# Minibinder design review: anti-sigma factor antagonist

The target is an anti-sigma factor antagonist from Planctomycetota.

Target sequence: MADSSLSISDQSGVHVVGFRDNSILDVLTIQKIGRELYELVEKDGKLKIVLDFENVRFLSSQALGVLLTLKRKADKAGAAVVLARLRPELARVFKITNLDKMFAFFDSQDAALAHFGVQPAREEKK

Starting binder: DMTLKEMAQIAYNRGEKIFREYKKETPNLSPEEEAYYRHLFGGVFLYLIAIERGLGPEEAKELKKILEELLKEQ

This is the structural model for those sequences.
Amino acid sequence: MADSSLSISDQSGVHVVGFRDNSILDVLTIQKIGRELYELVEKDGKLKIVLDFENVRFLSSQALGVLLTLKRKADKAGAAVVLARLRPELARVFKITNLDKMFAFFDSQDAALAHFGVQPAREEKK
Amino acid sequence: DMTLKEMAQIAYNRGEKIFREYKKETPNLSPEEEAYYRHLFGGVFLYLIAIERGLGPEEAKELKKILEELLKEQ
Repeated sequence: MADSSLSISDQSGVHVVGFRDNSILDVLTIQKIGRELYELVEKDGKLKIVLDFENVRFLSSQALGVLLTLKRKADKAGAAVVLARLRPELARVFKITNLDKMFAFFDSQDAALAHFGVQPAREEKK
Repeated sequence: DMTLKEMAQIAYNRGEKIFREYKKETPNLSPEEEAYYRHLFGGVFLYLIAIERGLGPEEAKELKKILEELLKEQ
């Protein structure tokens, strides 16, 4: 858990994935993150995933490649992947490059969960 | 058909065009921030091209290497 690049919780069948390290985007870390996410998607073709970018300040082109690969694998498997809490400068990057047409974005975990028809637990509001 | 070098050049050109538009609306970027965004925008189009063309991991690595060389030349 503390050694993983990801934090993952289950919110009524939706996997909420957070990133523990916001400044580590080297090749080995990116590959590890990619493997963990690909395994989630390929394991269950009806999986619902929220990627929470609150801690992510820096997104390298390699990390972007992982996100694009994940989206393609999710589409193939029938899984749904949405993004939450992108910093404004990152959201602008997705918009200006038209990547926003590939992903749904939400301002909060609650909004992303509501997209999947899930209300967040009371304790998670904190 | 299109070579990896030509694909990288397309990604670079598209990324640089987007960077110029981004800079117009985001003044006072530091040199480090400019480098970050230039690499990021080039990378977006590089990986979109790789997906569109069905390139494997080794070809994508080579594309990235060529793109990085183009970004260094200014």

All structures and binding outcomes here are computed predictions, and none has been checked by experiment.

## 1. Position 41

Swapping F to V at binder position 41 is expected to reduce affinity, so the starting design remains the parent, the best design so far. F41, on helix 2, lies against target V93, I96 and T97. The variant cannot be placed reliably, but valine is probably too short to cover this largely nonpolar patch.

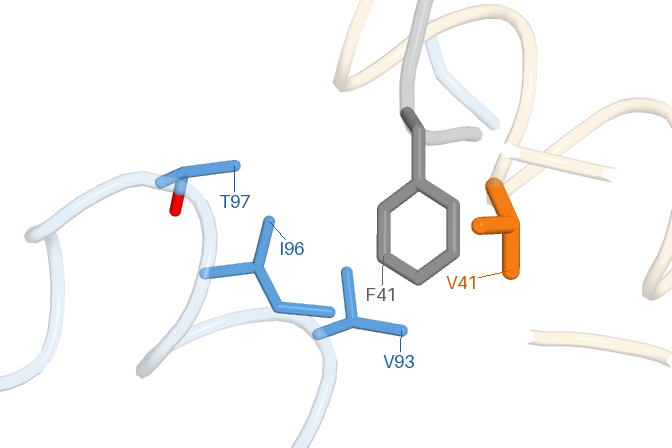
F to V at position 41 beside target V93, I96 and T97, with the old side chain gray, the new one orange and target residues blue. Here and below, any dashes link polar atoms that lie close in one sampled model; the text follows the consensus of the predictions, so the two can differ.

## 2. Position 44

V to I at position 44 is expected to enhance affinity and is carried forward. This helix 2 residue keeps its contacts with target T97 and L99 and now reaches L64, while binder L40 gains target S61. The extra carbon plausibly fills space between the target's leucines.

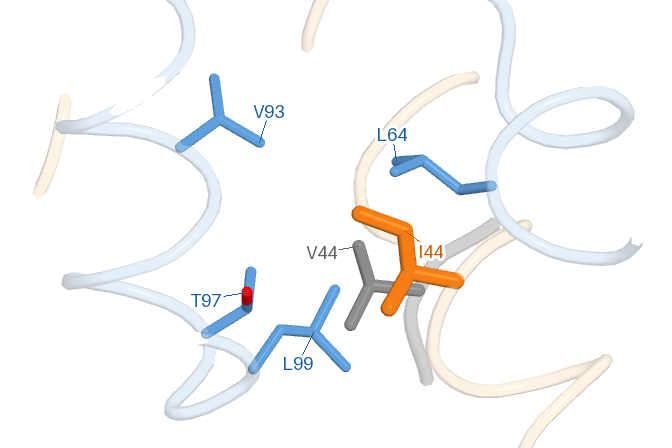
V to I at position 44, with target L64, V93, T97 and L99.

## 3. Positions 45 and 48

Together, F to L at position 45 and L to S at position 48 are expected to reduce affinity, and neither is kept. In the parent, F45 touches target T97, and L48 meets target L68 and L99. No dependable complex emerges. Lost hydrophobic coverage is a likely cause, though either swap could be responsible.

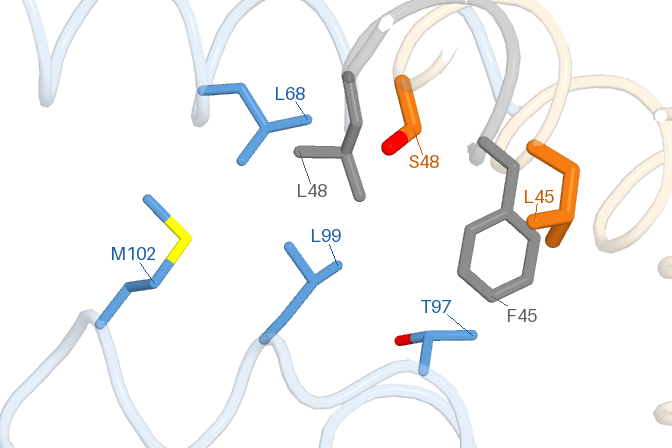
F to L at position 45 and L to S at position 48, with target L68, T97, L99 and M102.

## 4. Positions 21 and 40

This step pairs E to N at position 21 with L to M at position 40 and is expected to reduce affinity sharply. The parent stays. Binder E21 only grazes target I96, whereas L40 nestles among target S60, S61, L64 and V93. That makes the leucine the likelier loss, but the swaps are not separated and the variant's placement is uncertain.

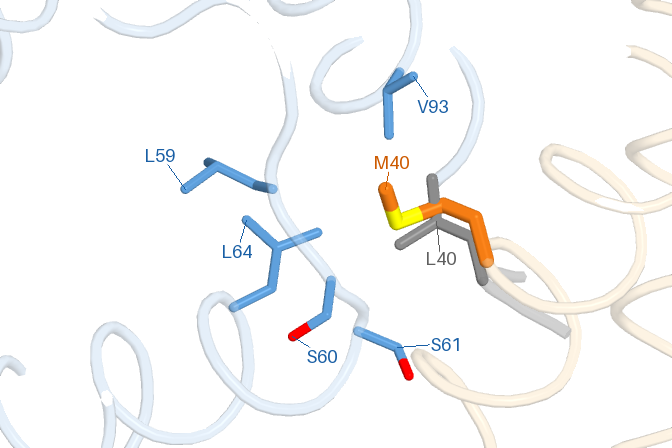
L to M at position 40, with target L59, S60, S61, L64 and V93.

## 5. Position 51

Expected affinity is about unchanged by I to F at position 51, so the parent keeps isoleucine. On helix 2, I51 contacts target L68, and the ring extends to R72 and M102 as well. The broader contact brings no evident benefit here.

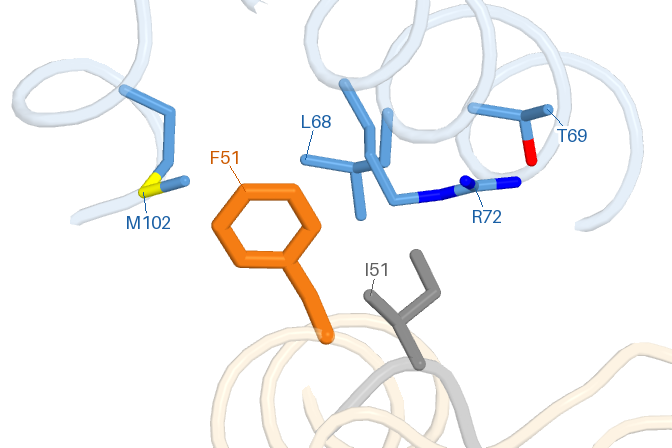
I to F at position 51, with target L68, T69, R72 and M102.

## 6. Position 47

Y to E at position 47 is expected to enhance affinity, giving a new parent. The tyrosine lies across target S61, Q62 and G65, while glutamate retains only G65. The contacts alone do not explain the gain, though a bulky ring may fit poorly against this target helix.

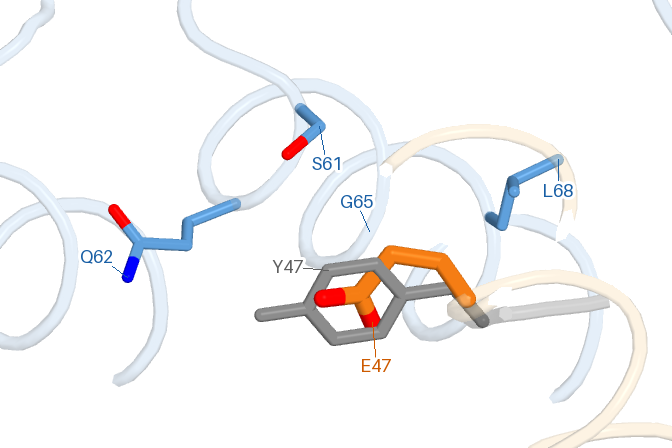
Y to E at position 47, with target S61, Q62, G65 and L68.

## 7. Position 37

A large reduction in affinity is expected from Y to V at position 37, and the swap is dropped. Y37 reaches from helix 2 to target V93, but valine makes no consistent contact with the target. The site appears to need the larger side chain's reach.

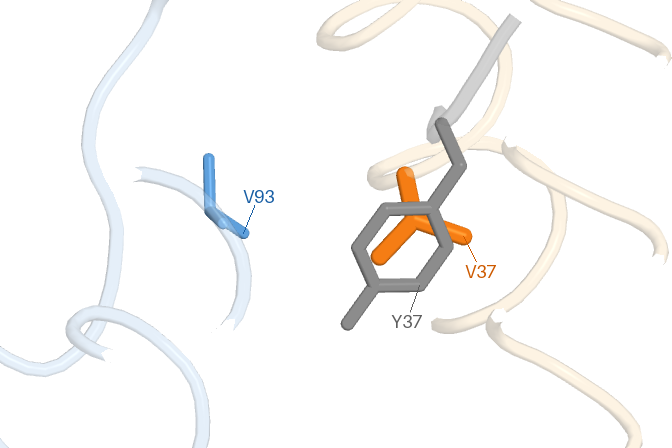
Y to V at position 37, with target V93.

## 8. Positions 21 and 64

E to K at position 21 and K to R at position 64 are jointly expected to enhance affinity, and both enter the parent. On helix 1, K21 rests against target I96, which glutamate hardly reached. On helix 3, R64 still touches target Q62 but lacks the lysine's hydrogen bond. Better coverage of I96 may help, although neither swap can be credited alone.

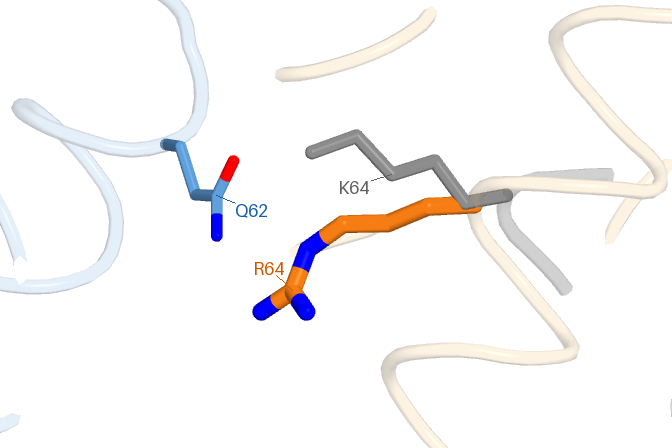
K to R at position 64, with target Q62.

## 9. Position 21

With K to R at position 21, expected affinity stays about level, and lysine is retained. Both side chains lie against target I96, presumably through their nonpolar stems. Elsewhere, binder I51 gains contact with target R72 while binder Y22 loses its hydrogen bond to target R92, changes that may offset each other.

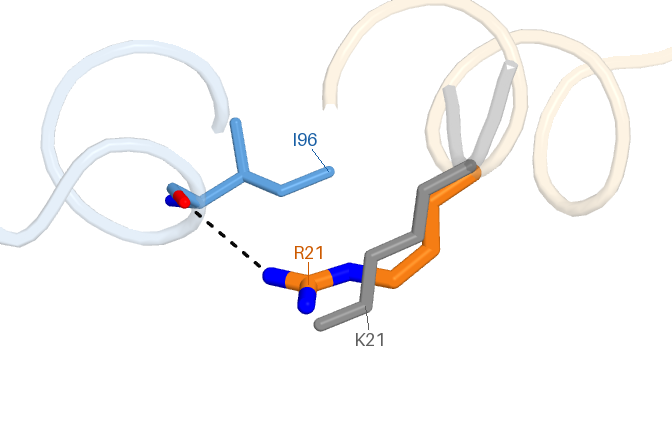
K to R at position 21, with target I96.

## 10. Position 51

I to W at position 51 is expected to leave affinity much the same and is not adopted. Tryptophan keeps the contact with target L68, adds R72 and M102, and hydrogen-bonds to the L68 backbone. Its own backbone also bonds to R72. As in step 5, a ring fits here without being a clear gain in itself.

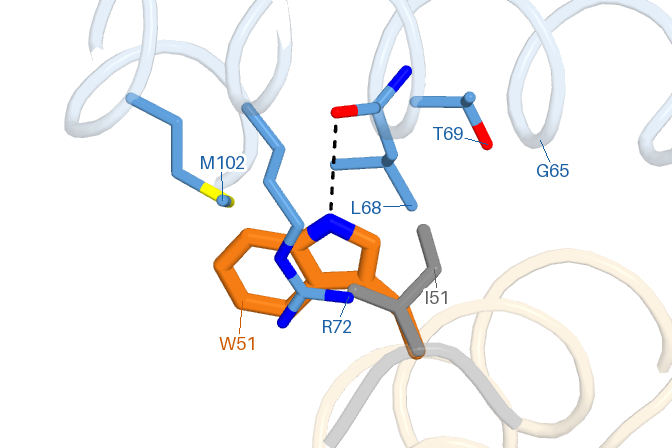
I to W at position 51, with target G65, L68, T69, R72 and M102.

## 11. Positions 22 and 47

Combining Y to F at position 22 with E to S at position 47 is expected to reduce affinity, so the parent stands. Lacking the hydroxyl, F22 keeps target I96 but loses both the hydrogen bond and the packing with R92. That arginine also loses its salt bridge to binder E25 and its hydrogen bond to binder T26. S47 only skims target S61, G65 and L68. The disrupted polar network is a plausible cause, though serine may contribute.

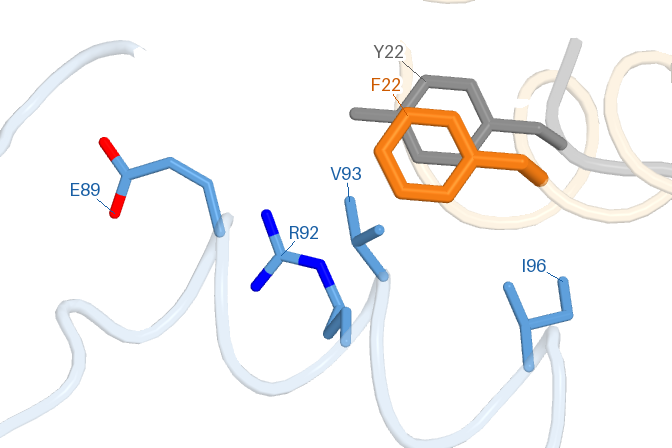
Y to F at position 22, with target E89, R92, V93 and I96.

## 12. Positions 22 and 41

Y to I at position 22 plus F to S at position 41 is expected to reduce affinity greatly, and both are discarded. I22 gives up target R92 and I96 and merely brushes V93. S41 has no stable contact where phenylalanine covered target V93, I96 and T97. Removing both rings probably leaves this patch exposed, consistent with step 1.

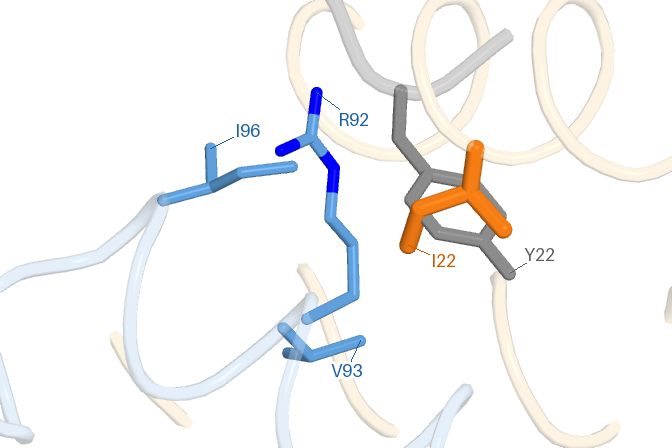
Y to I at position 22, with target R92, V93 and I96.

## 13. Positions 43 and 64

The next swaps, G to L at position 43 and R to K at position 64, are expected to reduce affinity steeply and are not kept. L43 presses on target S61, which glycine scarcely touched, and K64 loses target Q62. Binder L40 also loses target S60 and S61. Since earlier parents carried K64, crowding by the leucine is the more plausible cause, though it is not tested alone.

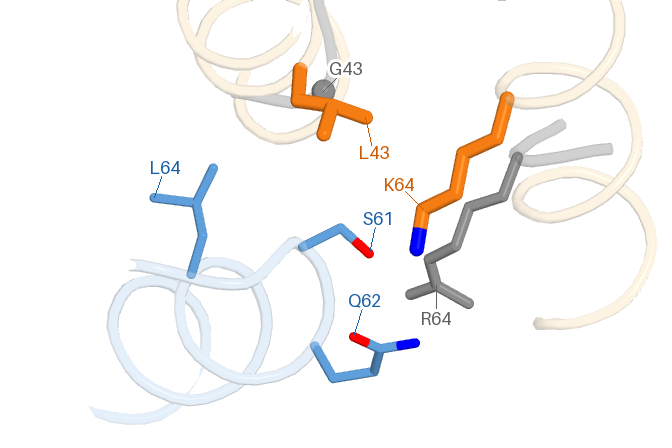
G to L at position 43 and R to K at position 64, with target S61, Q62 and L64.

## 14. Position 47

Little change in affinity is expected from E to N at position 47, and glutamate stays. Asparagine keeps the contact with target G65 and hydrogen-bonds to the S61 backbone, while binder R64 also bonds to S61. A neutral amide doing as well suggests that the negative charge is dispensable.

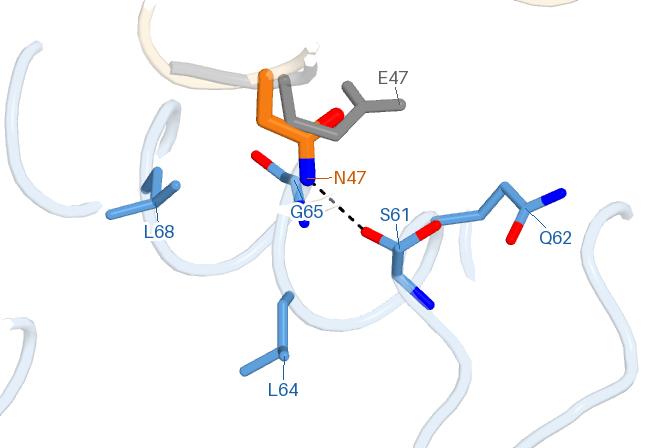
E to N at position 47, with target S61, Q62, L64, G65 and L68.

## 15. Position 47

E to L at position 47 leaves expected affinity roughly where it was, and the parent is unchanged. Leucine spreads beyond target G65 to S61, L64 and L68. Losses elsewhere may cancel this, as binder Y22, E25 and L48 part from target I96, R92 and L68, respectively.

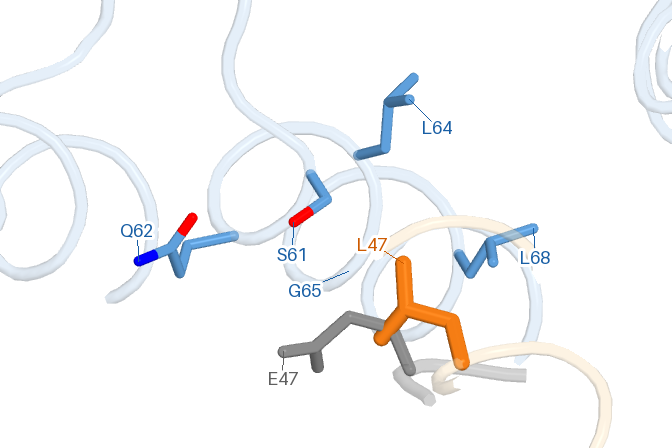
E to L at position 47, with target S61, Q62, L64, G65 and L68.

## 16. Positions 21 and 47

K to I at position 21, made alongside E to T at position 47, is expected to reduce affinity. Neither goes forward. I21 still meets target I96, but T47 makes only glancing contact around target G65. Target R92 loses its links to binder E25 and T26, as in step 11, and binder L48 loses target L68. These indirect losses may matter, but cannot be assigned to one swap.

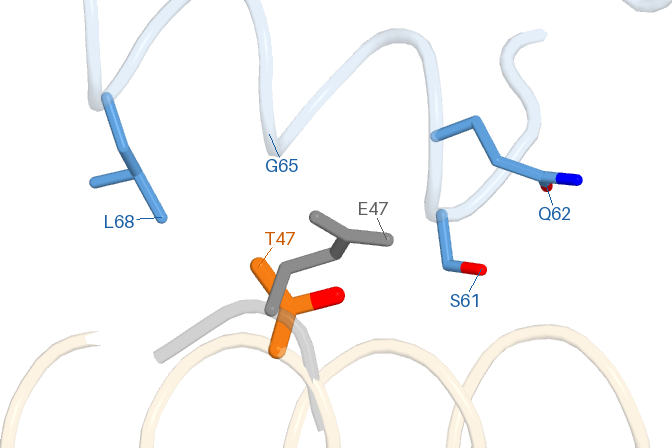
E to T at position 47, with target S61, Q62, G65 and L68.

## 17. Positions 25 and 48

Swapping E to D at position 25 and L to W at position 48 is expected to reduce affinity, so the parent is retained. The shorter D25 loses the salt bridge to target R92. W48 contacts target L68 and L99 just as leucine did. Either the acid's shorter reach or the ring's bulk could account for the result.

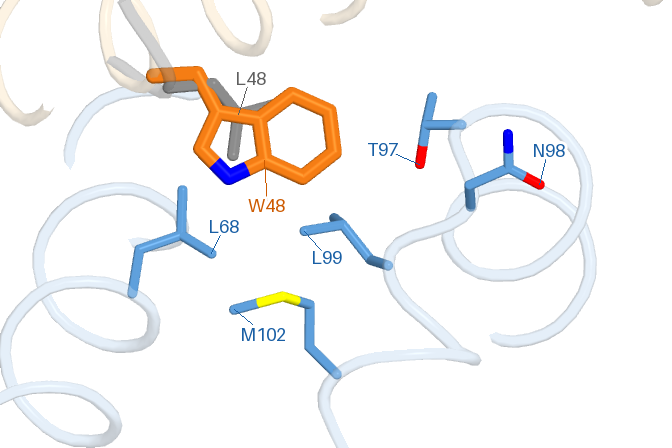
L to W at position 48, with target L68, T97, N98, L99 and M102.

## 18. Positions 18 and 51

I to A at position 18 with I to F at position 51 is expected to enhance affinity, and the variant becomes the parent. A18 largely withdraws from target I96. F51 extends from target L68 to R72 and M102, and its backbone hydrogen-bonds to R72. Binder Y22, E47 and L48 gain target V93, S61 and M102, respectively, although binder E25 loses its salt bridge. F51 alone was neutral in an earlier parent, so the gain may depend on A18 or the intervening swaps letting the binder settle differently.

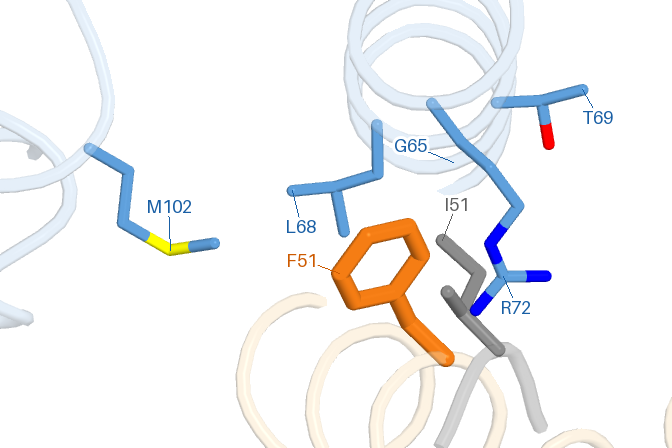
I to F at position 51, with target G65, L68, T69, R72 and M102.

## 19. Position 45

F to Y at position 45 is expected to make little difference to affinity, and phenylalanine remains. Either ring touches target T97, and the hydroxyl adds no hydrogen bond to the target. Binder F51 loses target M102 at no apparent cost.

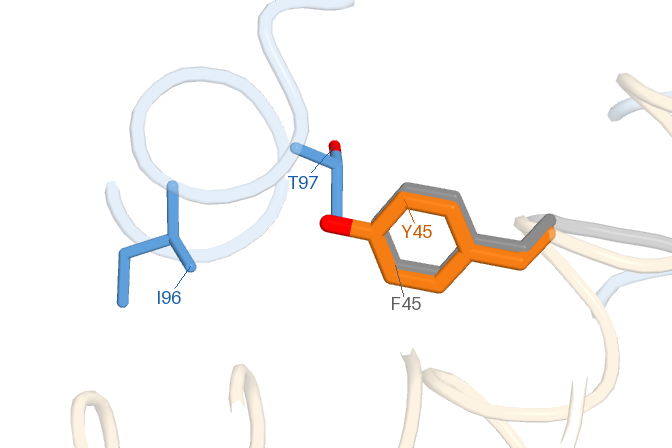
F to Y at position 45, with target I96 and T97.

## What the target wants from a binder

The best design comes from step 18 and differs from the start by A18, K21, I44, E47, F51 and R64. Its interface is predicted with confidence, and its affinity is expected to be greatly enhanced over the start.

Final binder: DMTLKEMAQIAYNRGEKAFRKYKKETPNLSPEEEAYYRHLFGGIFLELIAFERGLGPEEAKELRKILEELLKEQ

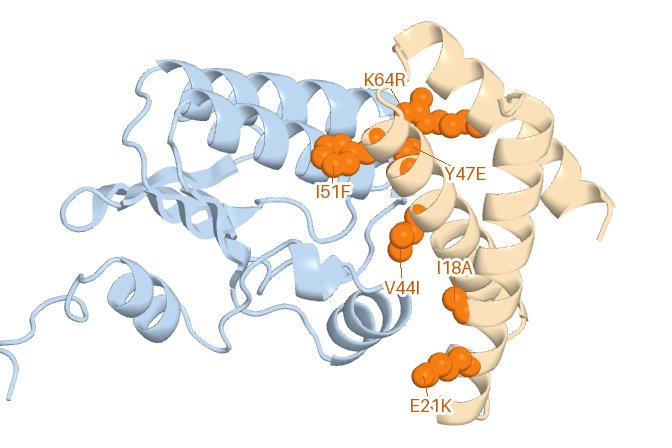
The final complex, with the target pale blue, the binder pale orange and side chains that differ from the start as orange spheres.

The predictions favor a hydrophobic face on binder helix 2. Aromatic Y37 and F41 cover the region around target V93, L40 fits beside target S60 and S61, and I44 reaches target L64, T97 and L99. Binder F45, L48 and F51 continue this face from target T97 toward M102, L68 and R72.

At the edges, they favor keeping binder Y22 and T26 against target R92, and a long side chain at position 21 over target I96. Binder R64 meets target Q62, and binder Y36, never varied, hydrogen-bonds to the target's L59 backbone. Position 47 does better with glutamate than tyrosine and accepts asparagine or leucine about equally.

They disfavor shrinking the rings at positions 37 and 41. On the weaker evidence of paired swaps, they also disfavor replacing Y22, L40 or L48, enlarging G43, or putting serine or threonine at position 47. Added contacts often leave predicted affinity unchanged, so a swap is best judged by how the whole interface responds.